Substitutions in a minibinder against an Hsp20/alpha crystallin family protein

The starting design was an 86-residue minibinder that lay against its target, an Hsp20/alpha crystallin family protein from Myxococcota, mainly through its fourth strand and its first helix. All structures and binding effects described here come from computation, and none from experiment.

Target sequence: MRDPKNPFADRVERGAPRGSGSAALDVLVTPDQYLIEVDLPGVMIEDVELTIEDGELTIRAVRKRADQNAPRKDYAFLERKFGEVTRTIALPGVFGAVLAKTLANGVLTIAVGRQGTHEQLS

Starting design: SSSSGEEVERKRVIIPLRGHPLELEMVRIRRGRISRYTYRLGGMVTEVYAVSEREAEEILRFILERIYDAVEEEMREERRRRRRSQ

Structure prediction before any mutation:
């Protein structure tokens, strides 16, 4: 059986985050939009910044610790990841501007337009 | 410092979604030609970038319908798992 070259399979593998396990994401392609779903528990929507440049979506998020003033020595375990998370993924096909982002139940959903959408001016 | 009313508008809006009238808090912040509309319902927060409130509501309904459908599918799958394990 011949392995066909699948450029989408390669891009999906290369689109995986460099920090393994930092933020899992899925990309859904619909006729009108890309919908990106990102696991960002404990992140506030105002701490999420999205940019699109040259067909790449960059997601910057900051996960803040609720008790940031507690000394590190007071933790028996300190395994939760906090701080900045940056992910850059390539969007297949036609791309446009970020239309909306929704944060609900620790999941960030991003809508990116495919044609005839606004520019993100700021 | 300019009036907060010029750059910020706050109000409640009712958005029909899949036959449900959702009451959301809306905050609009002008960012040049495109405004940022922030809608809040409980723990759900949606930011929409649009040139008008009408357009923002159209985008809002579109993304929320997709999320609503995904949540319903997850809940349907979860109910099936619970029944099999009971």
């Amino acid at each position: 059986m011949r392995d066909p070259k699948n450029p989408f399979a390669d891009r999906v593998e290369r689109g995986a985050p460099r920090g393994s396990g930092s933020a899992a994401l899925d990309v859904l392609v619909t006729p009108d939009q890309y919908l990106i779903e990102v696991d960002l528990p404990g992140v506030m929507i105002e701490d999420v910044e999205l940019t699109i440049e040259d067909g790449e979506l960059t997601i910057r998020a900051v996960r803040k610790r609720a008790d940031q003033n507690a000394p590190r020595k007071d933790y028996a375990f300190l395994e939760r990841k906090f701080g900045e998370v940056t992910r850059t993924i390539a969007l297949p096909g036609v791309f446009g501007a970020v239309l909306a982002k929704t944060l609900a139940n620790g999941v960030l959903t991003i809508a990116v337009g495919r044609q005839g959408t606004h520019e993100q001016l700021s | 410092s300019s009036s907060s009313g010029e750059e910020v508008e706050r109000k409640r809006v009712i958005i029909p979604l899949r036959g449900h009238p959702l009451e959301l808090e809306m905050v609009r912040i002008r960012r040049g030609r495109i405004s940022r509309y922030t809608y809040r319902l409980g723990g759900m927060v949606t930011e929409v970038y649009a040139v008008s409130e009408r357009e923002a509501e159209e985008i809002l309904r579109f993304i929320l319908e997709r999320i609503y459908d995904a949540v319903e599918e997850e809940m349907r799958e979860e109910r099936r798992r619970r029944r099999r394990s009971q």

The binder's fourth strand paired with a target strand, with backbone hydrogen bonds running from binder Val45, Glu47 and Tyr49 to target Leu103, Lys101 and Leu99, respectively. Along the same binder strand, Met44 rested against the target's Thr102 and Ala104, Thr46 hydrogen-bonded to Thr102, and Glu47 formed a salt bridge with Lys101.

The helix covered the adjoining surface, where binder Ile59 met target Leu99, Phe62 met Gln33, and Arg66 met Leu35. Further helix contacts came from Ile63, against the target's Ala100 and Thr109, and Ile67, against Thr102 and Thr109. Toward the target's C terminus, binder Glu55 reached His118 and Ile34 touched Leu121. Each candidate was made from the best design at that point, the incumbent, and compared with it. All substitutions were in the binder.

1. R33L/E47K was predicted to diminish binding, and the starting design remained the incumbent. Position 33, in a binder loop, had no persistent target contact as arginine or leucine. On the fourth strand, Lys47 kept the backbone hydrogen bond and side-chain contact with target Lys101, but lost the salt bridge and the contact with target Ile45. Binder Met44 and Ile67 also let go of target Thr102, although Val45 gained a backbone hydrogen bond to it. Replacing an ion pair with neighbouring positive charges is a plausible cause, but the two substitutions were not separated.

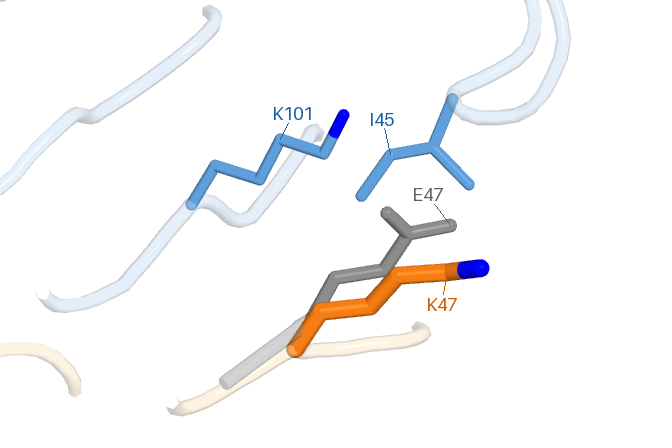
E47K beside target Ile45 and Lys101, with the old side chain in gray, the new one in orange and the target's residues in blue. Only one of the repeated predictions is pictured each time, with dashes for its possible hydrogen bonds; the discussion ignores those that don't recur across predictions.

2. S35L/I63M ranked higher and became the incumbent. Neither serine nor leucine at position 35, on the third strand, engaged the target steadily. On the helix, Met63 retained the isoleucine's contacts with target Ala100 and Thr109 and extended to Lys101, Ile110 and Ala111, while binder Tyr49 picked up Ala100. A longer, unbranched side chain may settle more easily across this sheet surface. That makes Met63 the more obvious explanation, though Leu35 could have contributed through the binder's own fold.

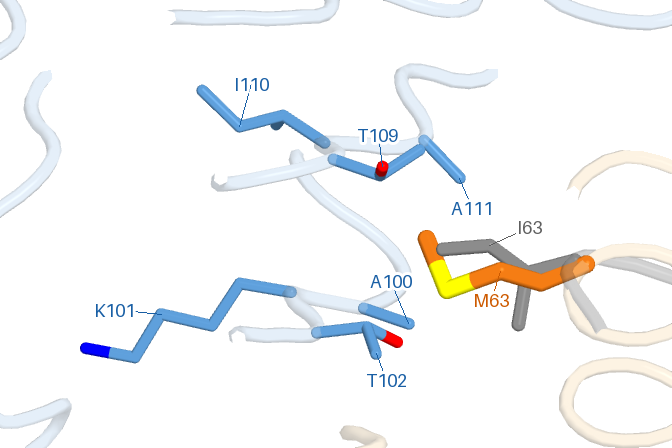
I63M, with the old binder laid onto the new pose, among target Ala100, Lys101, Thr102, Thr109, Ile110 and Ala111.

3. Y49D ranked below the incumbent and was dropped. The tyrosine, on the fourth strand, had covered target Val98, Leu99 and Ala100. Aspartate preserved the backbone hydrogen bond to Leu99 but none of that side-chain coverage, and binder Arg66 lost a contact with target Leu28. Strand pairing alone was apparently not enough, and a short, charged group is a poor match for this nonpolar patch.

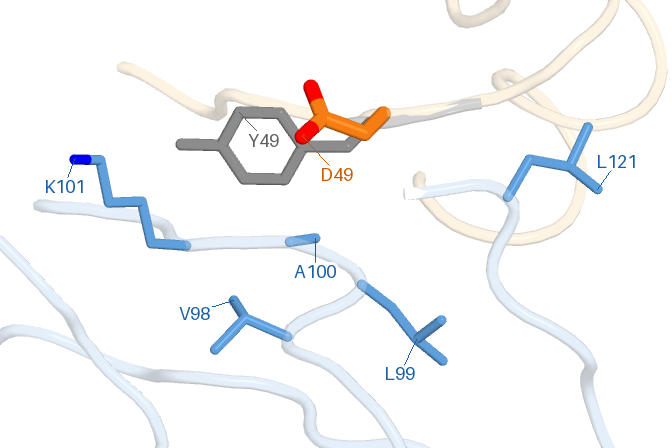
Y49D near target Val98, Leu99, Ala100, Lys101 and Leu121.

4. M63Y was predicted to diminish binding sharply, so methionine stayed. Where Met63 had reached from the helix to target Ala100, Lys101 and Thr109 through Ala111, the tyrosine candidate could not be placed on the target with any confidence. Its contacts therefore cannot be interpreted. One reasonable inference is that a space accommodating isoleucine or methionine has no room for a rigid aromatic ring.

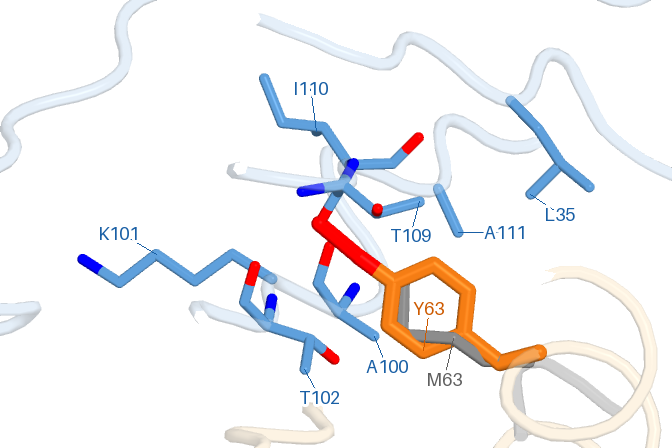
M63Y with target Leu35, Ala100, Lys101, Thr102, Thr109, Ile110 and Ala111.

5. Y49N/V71A ranked lower, and neither substitution was kept. Asn49 held the backbone pairing with target Leu99 and added a hydrogen bond to the backbone of Val98, but gave up the ring's nonpolar contacts. On the helix, Val71 had touched target Arg2 and Arg11, whereas alanine touched nothing consistently. Binder Leu17, Leu22 and Leu41 also lost their respective contacts with target Phe8, Pro7 and Asn6. The change at position 49 resembled that seen with aspartate, but either substitution could have carried the cost.

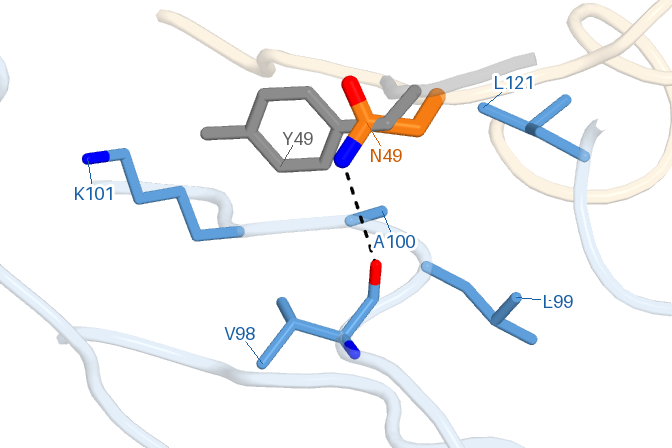
Y49N near target Val98, Leu99, Ala100, Lys101 and Leu121.

6. L17Q was predicted to boost binding and was carried forward. Leu17, on the first strand, had lain against target Phe8, and glutamine found no lasting partner. The pose shifted: binder Leu22 and Leu41 released the target's N-terminal segment, and Met44 left Thr102. Meanwhile, binder Val45 gained a backbone hydrogen bond to Thr102, and Met63 came into contact with that residue. The N-terminal contacts were evidently dispensable. Giving them up may have let the main interface seat better, although the contacts alone do not establish this.

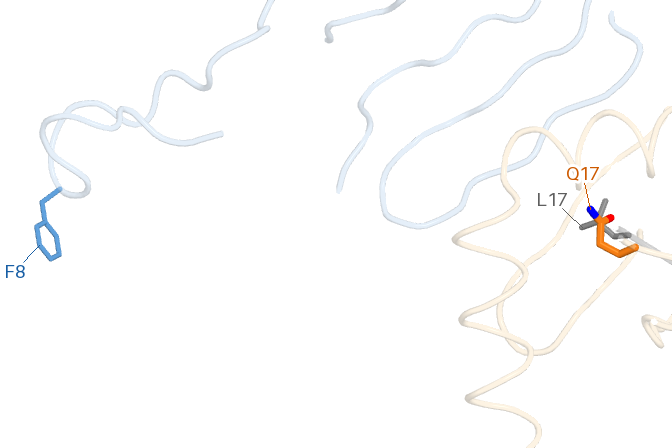
L17Q and target Phe8.

7. On its own, V71A ranked below the new incumbent, and valine was retained. In this pose, helix position 71 had no steady target contact with either side chain. Elsewhere, binder Arg40 gained a salt bridge with target Glu46, Val45 exchanged its backbone hydrogen bond to Thr102 for one to Leu103, and Met63 lost Thr102. These mixed changes do not clearly explain the result, but it cautions against blaming Asn49 alone for candidate 5.

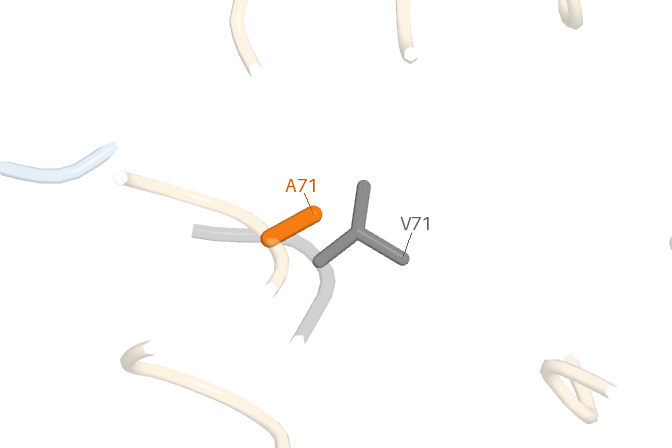
V71A, with no target residue close enough to be drawn.

8. E9A left predicted binding essentially unchanged and was not adopted. This first-strand position stayed clear of the target as both glutamate and alanine, so removing the charge had no interface contact to disturb.

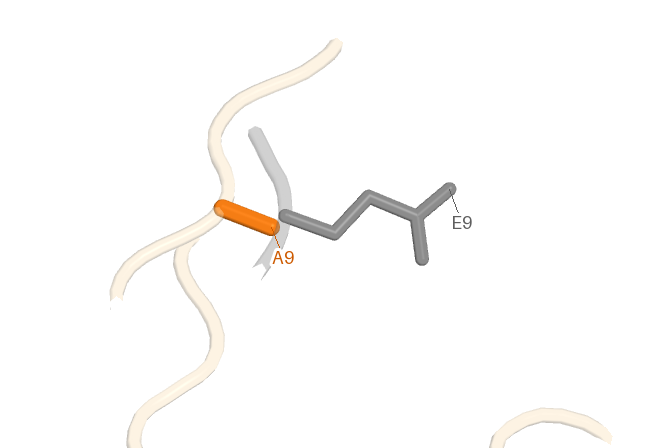
E9A, with no target residue near enough to show.

9. E58R ranked about level with the incumbent, which stayed in place. Although position 58 lies on the interface helix, neither side chain engaged the target consistently. A charge reversal seemed to matter little where there was no partner to attract or repel.

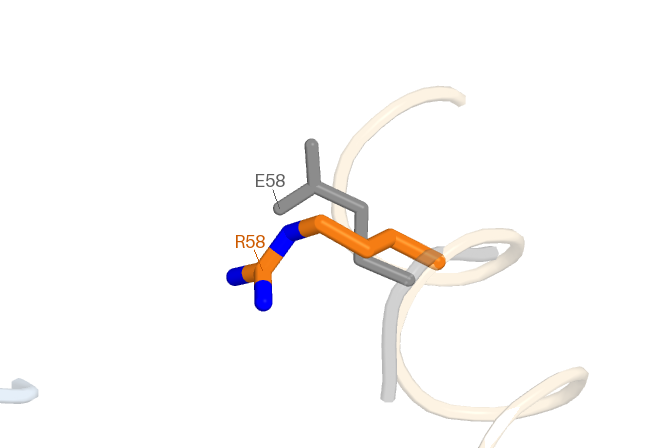
E58R, without any target residue in drawing range.

10. With Y49W, the ranking hardly moved, and tyrosine was kept. Tryptophan maintained the backbone hydrogen bond to target Leu99 and the coverage of Val98, Leu99 and Ala100, while exchanging a contact with Leu121 for one with Lys101. Set beside aspartate and asparagine, this suggests that the patch favors a broad aromatic face, with no further reward for a larger one.

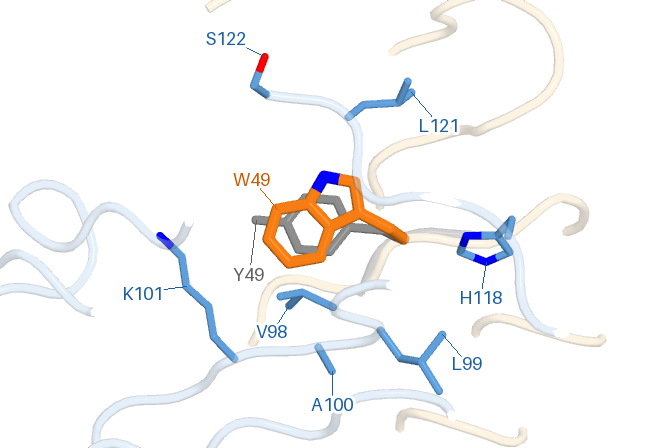
W49 replacing Y49 (Y49W) among target Val98, Leu99, Ala100, Lys101, His118, Leu121 and Ser122.

11. M44D ranked far lower and was discarded. Like the methionine, aspartate at this end of the fourth strand touched target Ala104, and binder Val45 even gained a backbone hydrogen bond to Leu103. The contacts themselves thus offer little explanation. A likely reading is that a carboxylate pays to shed water beside the alanine methyl group and finds no compensating charge there.

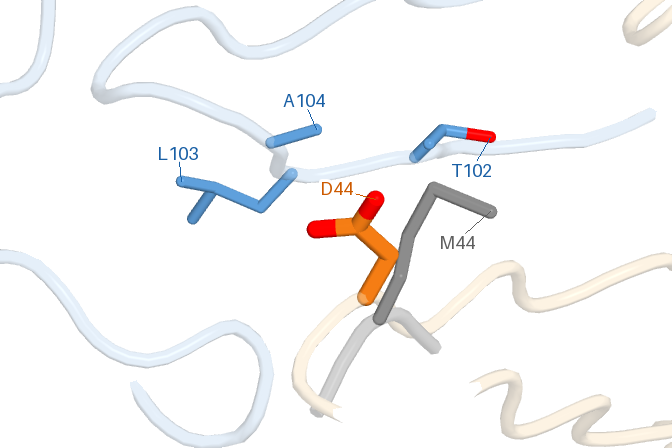
M44D beside target Thr102, Leu103 and Ala104.

12. M44E/F62Q was predicted to diminish binding greatly, leaving the incumbent unchanged. Glu44 still touched target Ala104. On the helix, Phe62 had rested against target Gln33 and Leu35, whereas glutamine only hydrogen-bonded to Gln33. The pose shifted, and binder Arg66 gained a contact with target Leu28. The result fits the idea that an acid is unwelcome at position 44, even with a longer reach, but losing the ring at position 62 may also have mattered.

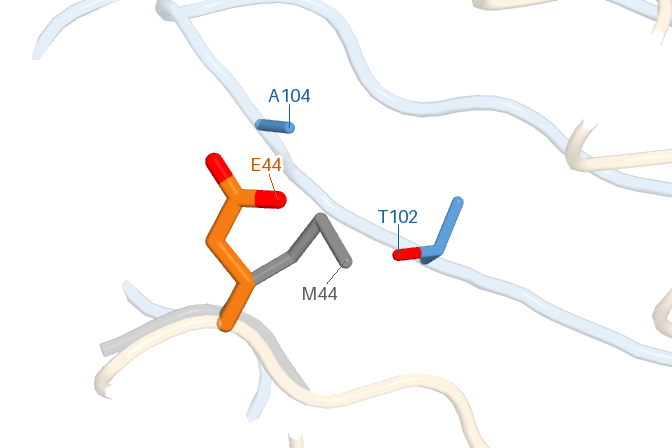
M44E beside target Thr102 and Ala104.

13. I67N ranked higher, making this candidate the incumbent. The helix isoleucine had only grazed target Thr102 and Thr109, while asparagine formed a hydrogen bond to Thr109. Binder Met44 regained Thr102, and the Val45 backbone bonded to Leu103 in place of Thr102. A threonine offers a hydroxyl as well as a methyl group, so a well-placed amide probably used this surface better than a loosely fitting hydrocarbon.

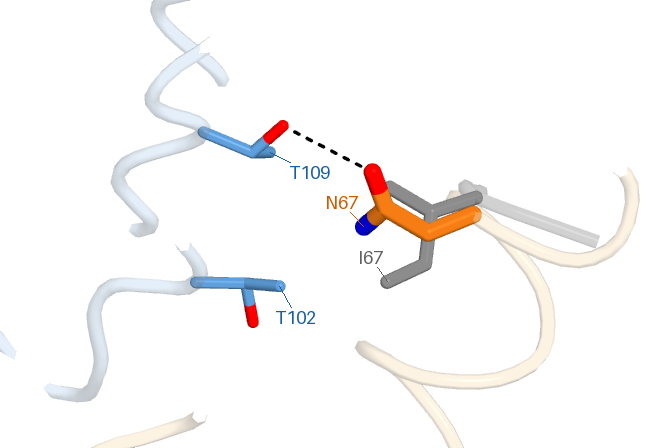
I67N with target Thr102 and Thr109.

14. K11R/E58R made no appreciable difference to predicted binding and was set aside. Position 11, on the first strand, had no steady target contact before or after. This time the helix residue Arg58 touched and hydrogen-bonded to target Ser122, which glutamate had not. A bond to the target's very last residue, which may well be mobile, could be worth little.

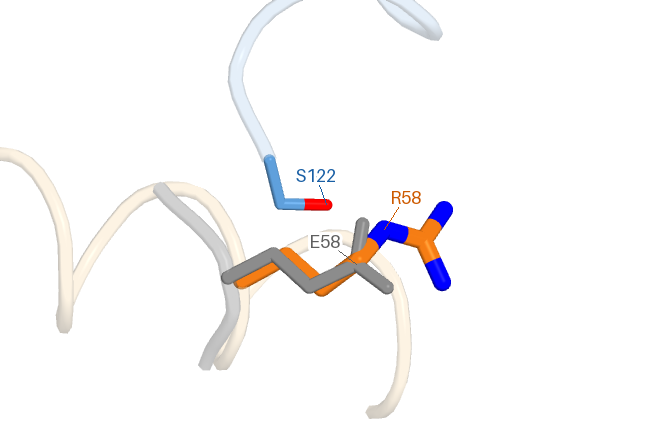
E58R and target Ser122.

15. F62H ranked alongside the incumbent without displacing it. Histidine stayed against target Gln33 and added a hydrogen bond to it, but lost phenylalanine's contact with Leu35. Binder Met63 also picked up target Ala111. The polar gain and nonpolar loss on this part of the helix may have roughly cancelled.

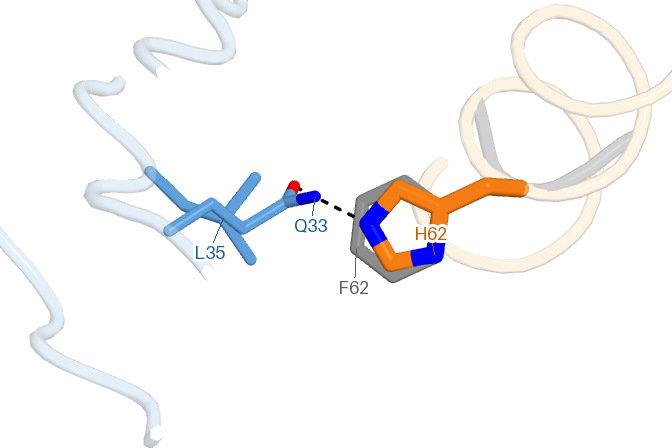
F62H beside target Gln33 and Leu35.

16. For V51R, predicted binding was much the same, and valine remained. Neither side chain at this loop position, just beyond the fourth strand, held a target contact. Binder Glu73 gained a hydrogen bond to target Asn105 and Tyr49 lost Ala100, with no evident net effect.

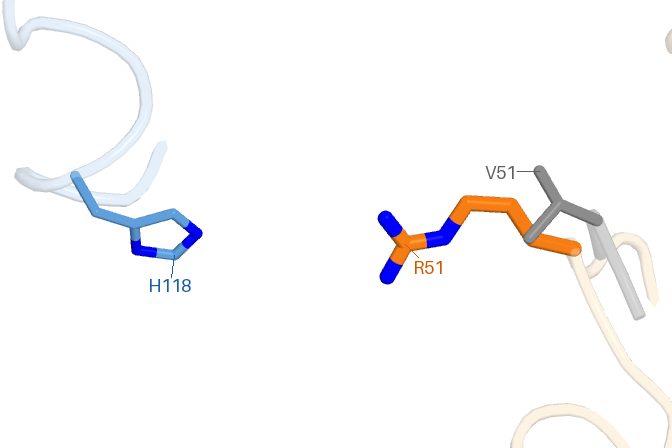
V51R near target His118.

17. F62Y was also neutral in the ranking, so phenylalanine was retained. Tyrosine kept the contact with target Gln33 but not the one with Leu35. Together with histidine, it suggests that this helix position accepts rings of differing polarity and does not depend strongly on reaching Leu35.

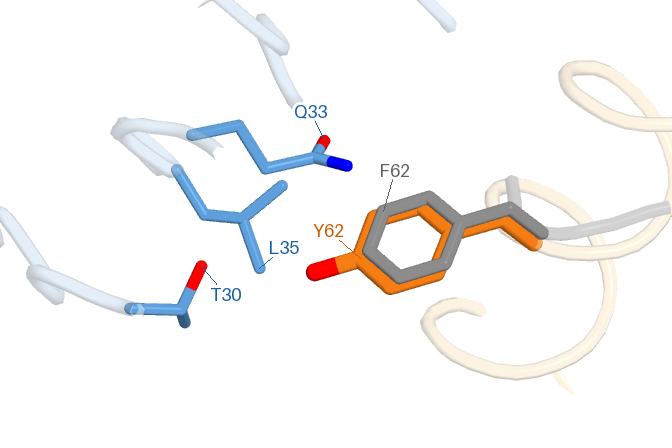
F62Y with target Thr30, Gln33 and Leu35.

18. L24M/E58R ranked about the same and was not carried forward. Position 24 on the second strand and position 58 on the helix both lacked persistent target contacts, before and after substitution. The bond from Arg58 to target Ser122 did not recur, consistent with its being marginal.

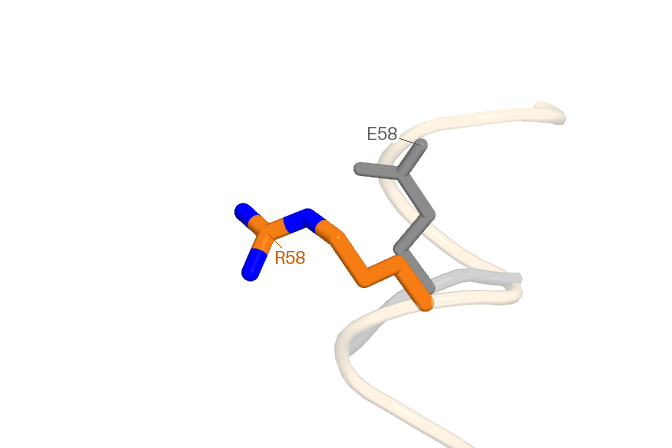
E58R, with no target residue close enough to appear.

19. R33W was predicted to diminish binding severely, and the incumbent stood. The loop arginine had no steady target contact, yet the tryptophan candidate yielded no reliable bound arrangement. The contacts do not explain this, though an effect on the binder's loop or fold is conceivable. It also leaves open that R33L contributed to the result for candidate 1.

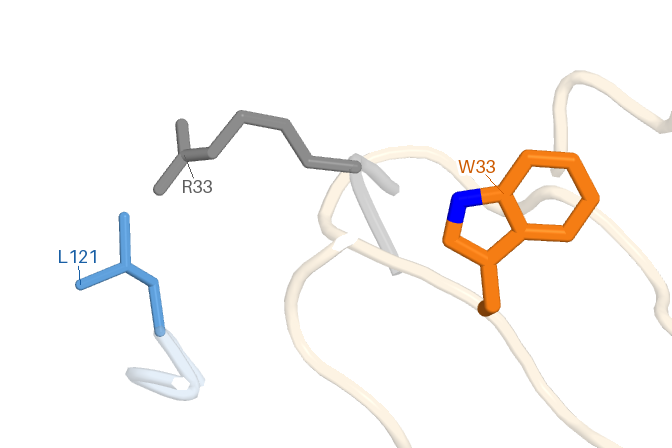
R33W, with the variant laid onto the earlier design's pose, near target Leu121.

The best design overall was candidate 13, which carried L17Q/S35L/I63M/I67N. It ranked far higher than the starting design, and its interface was predicted with confidence.

Final design: SSSSGEEVERKRVIIPQRGHPLELEMVRIRRGRILRYTYRLGGMVTEVYAVSEREAEEILRFMLERNYDAVEEEMREERRRRRRSQ

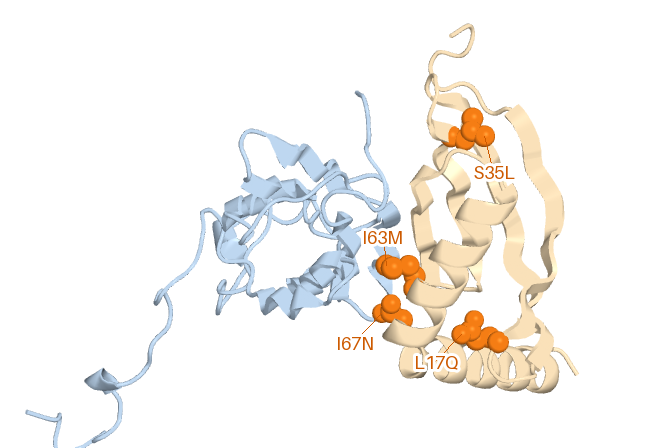
The whole final complex, with the target in pale blue, the binder in pale orange and the side chains that differ from the start as orange spheres.

For this target, the predictions favor a binder strand paired with target residues 99 to 103 through the backbones of Val45, Glu47 and Tyr49. On that strand, they favor methionine over an acid at position 44 beside target Ala104, and tyrosine or tryptophan at position 49 over Val98 to Ala100. An acid at position 47 appears well suited to target Lys101, although its reversal was never examined alone. Binder Thr46 and Val48, never varied, supplied a hydrogen bond to target Thr102 and a contact with Ala100.

On the helix, the predictions favor flexible methionine at position 63, introduced together with Leu35, and asparagine at position 67 to hydrogen-bond with target Thr109. Phenylalanine, histidine and tyrosine served about equally at position 62 against target Gln33. The unvaried Ile59 covered target Leu99, while Arg66 lay against Leu35 and formed a salt bridge with Glu37. Away from this core, glutamine was preferred to leucine at position 17, and contacts with the target's termini appeared to offer little. The choices to avoid, as modelled, are acids at position 44, short polar or charged side chains at 49, tyrosine at 63, alanine at 71 and tryptophan at 33, the last two despite those positions having no steady hold on the target in the later designs.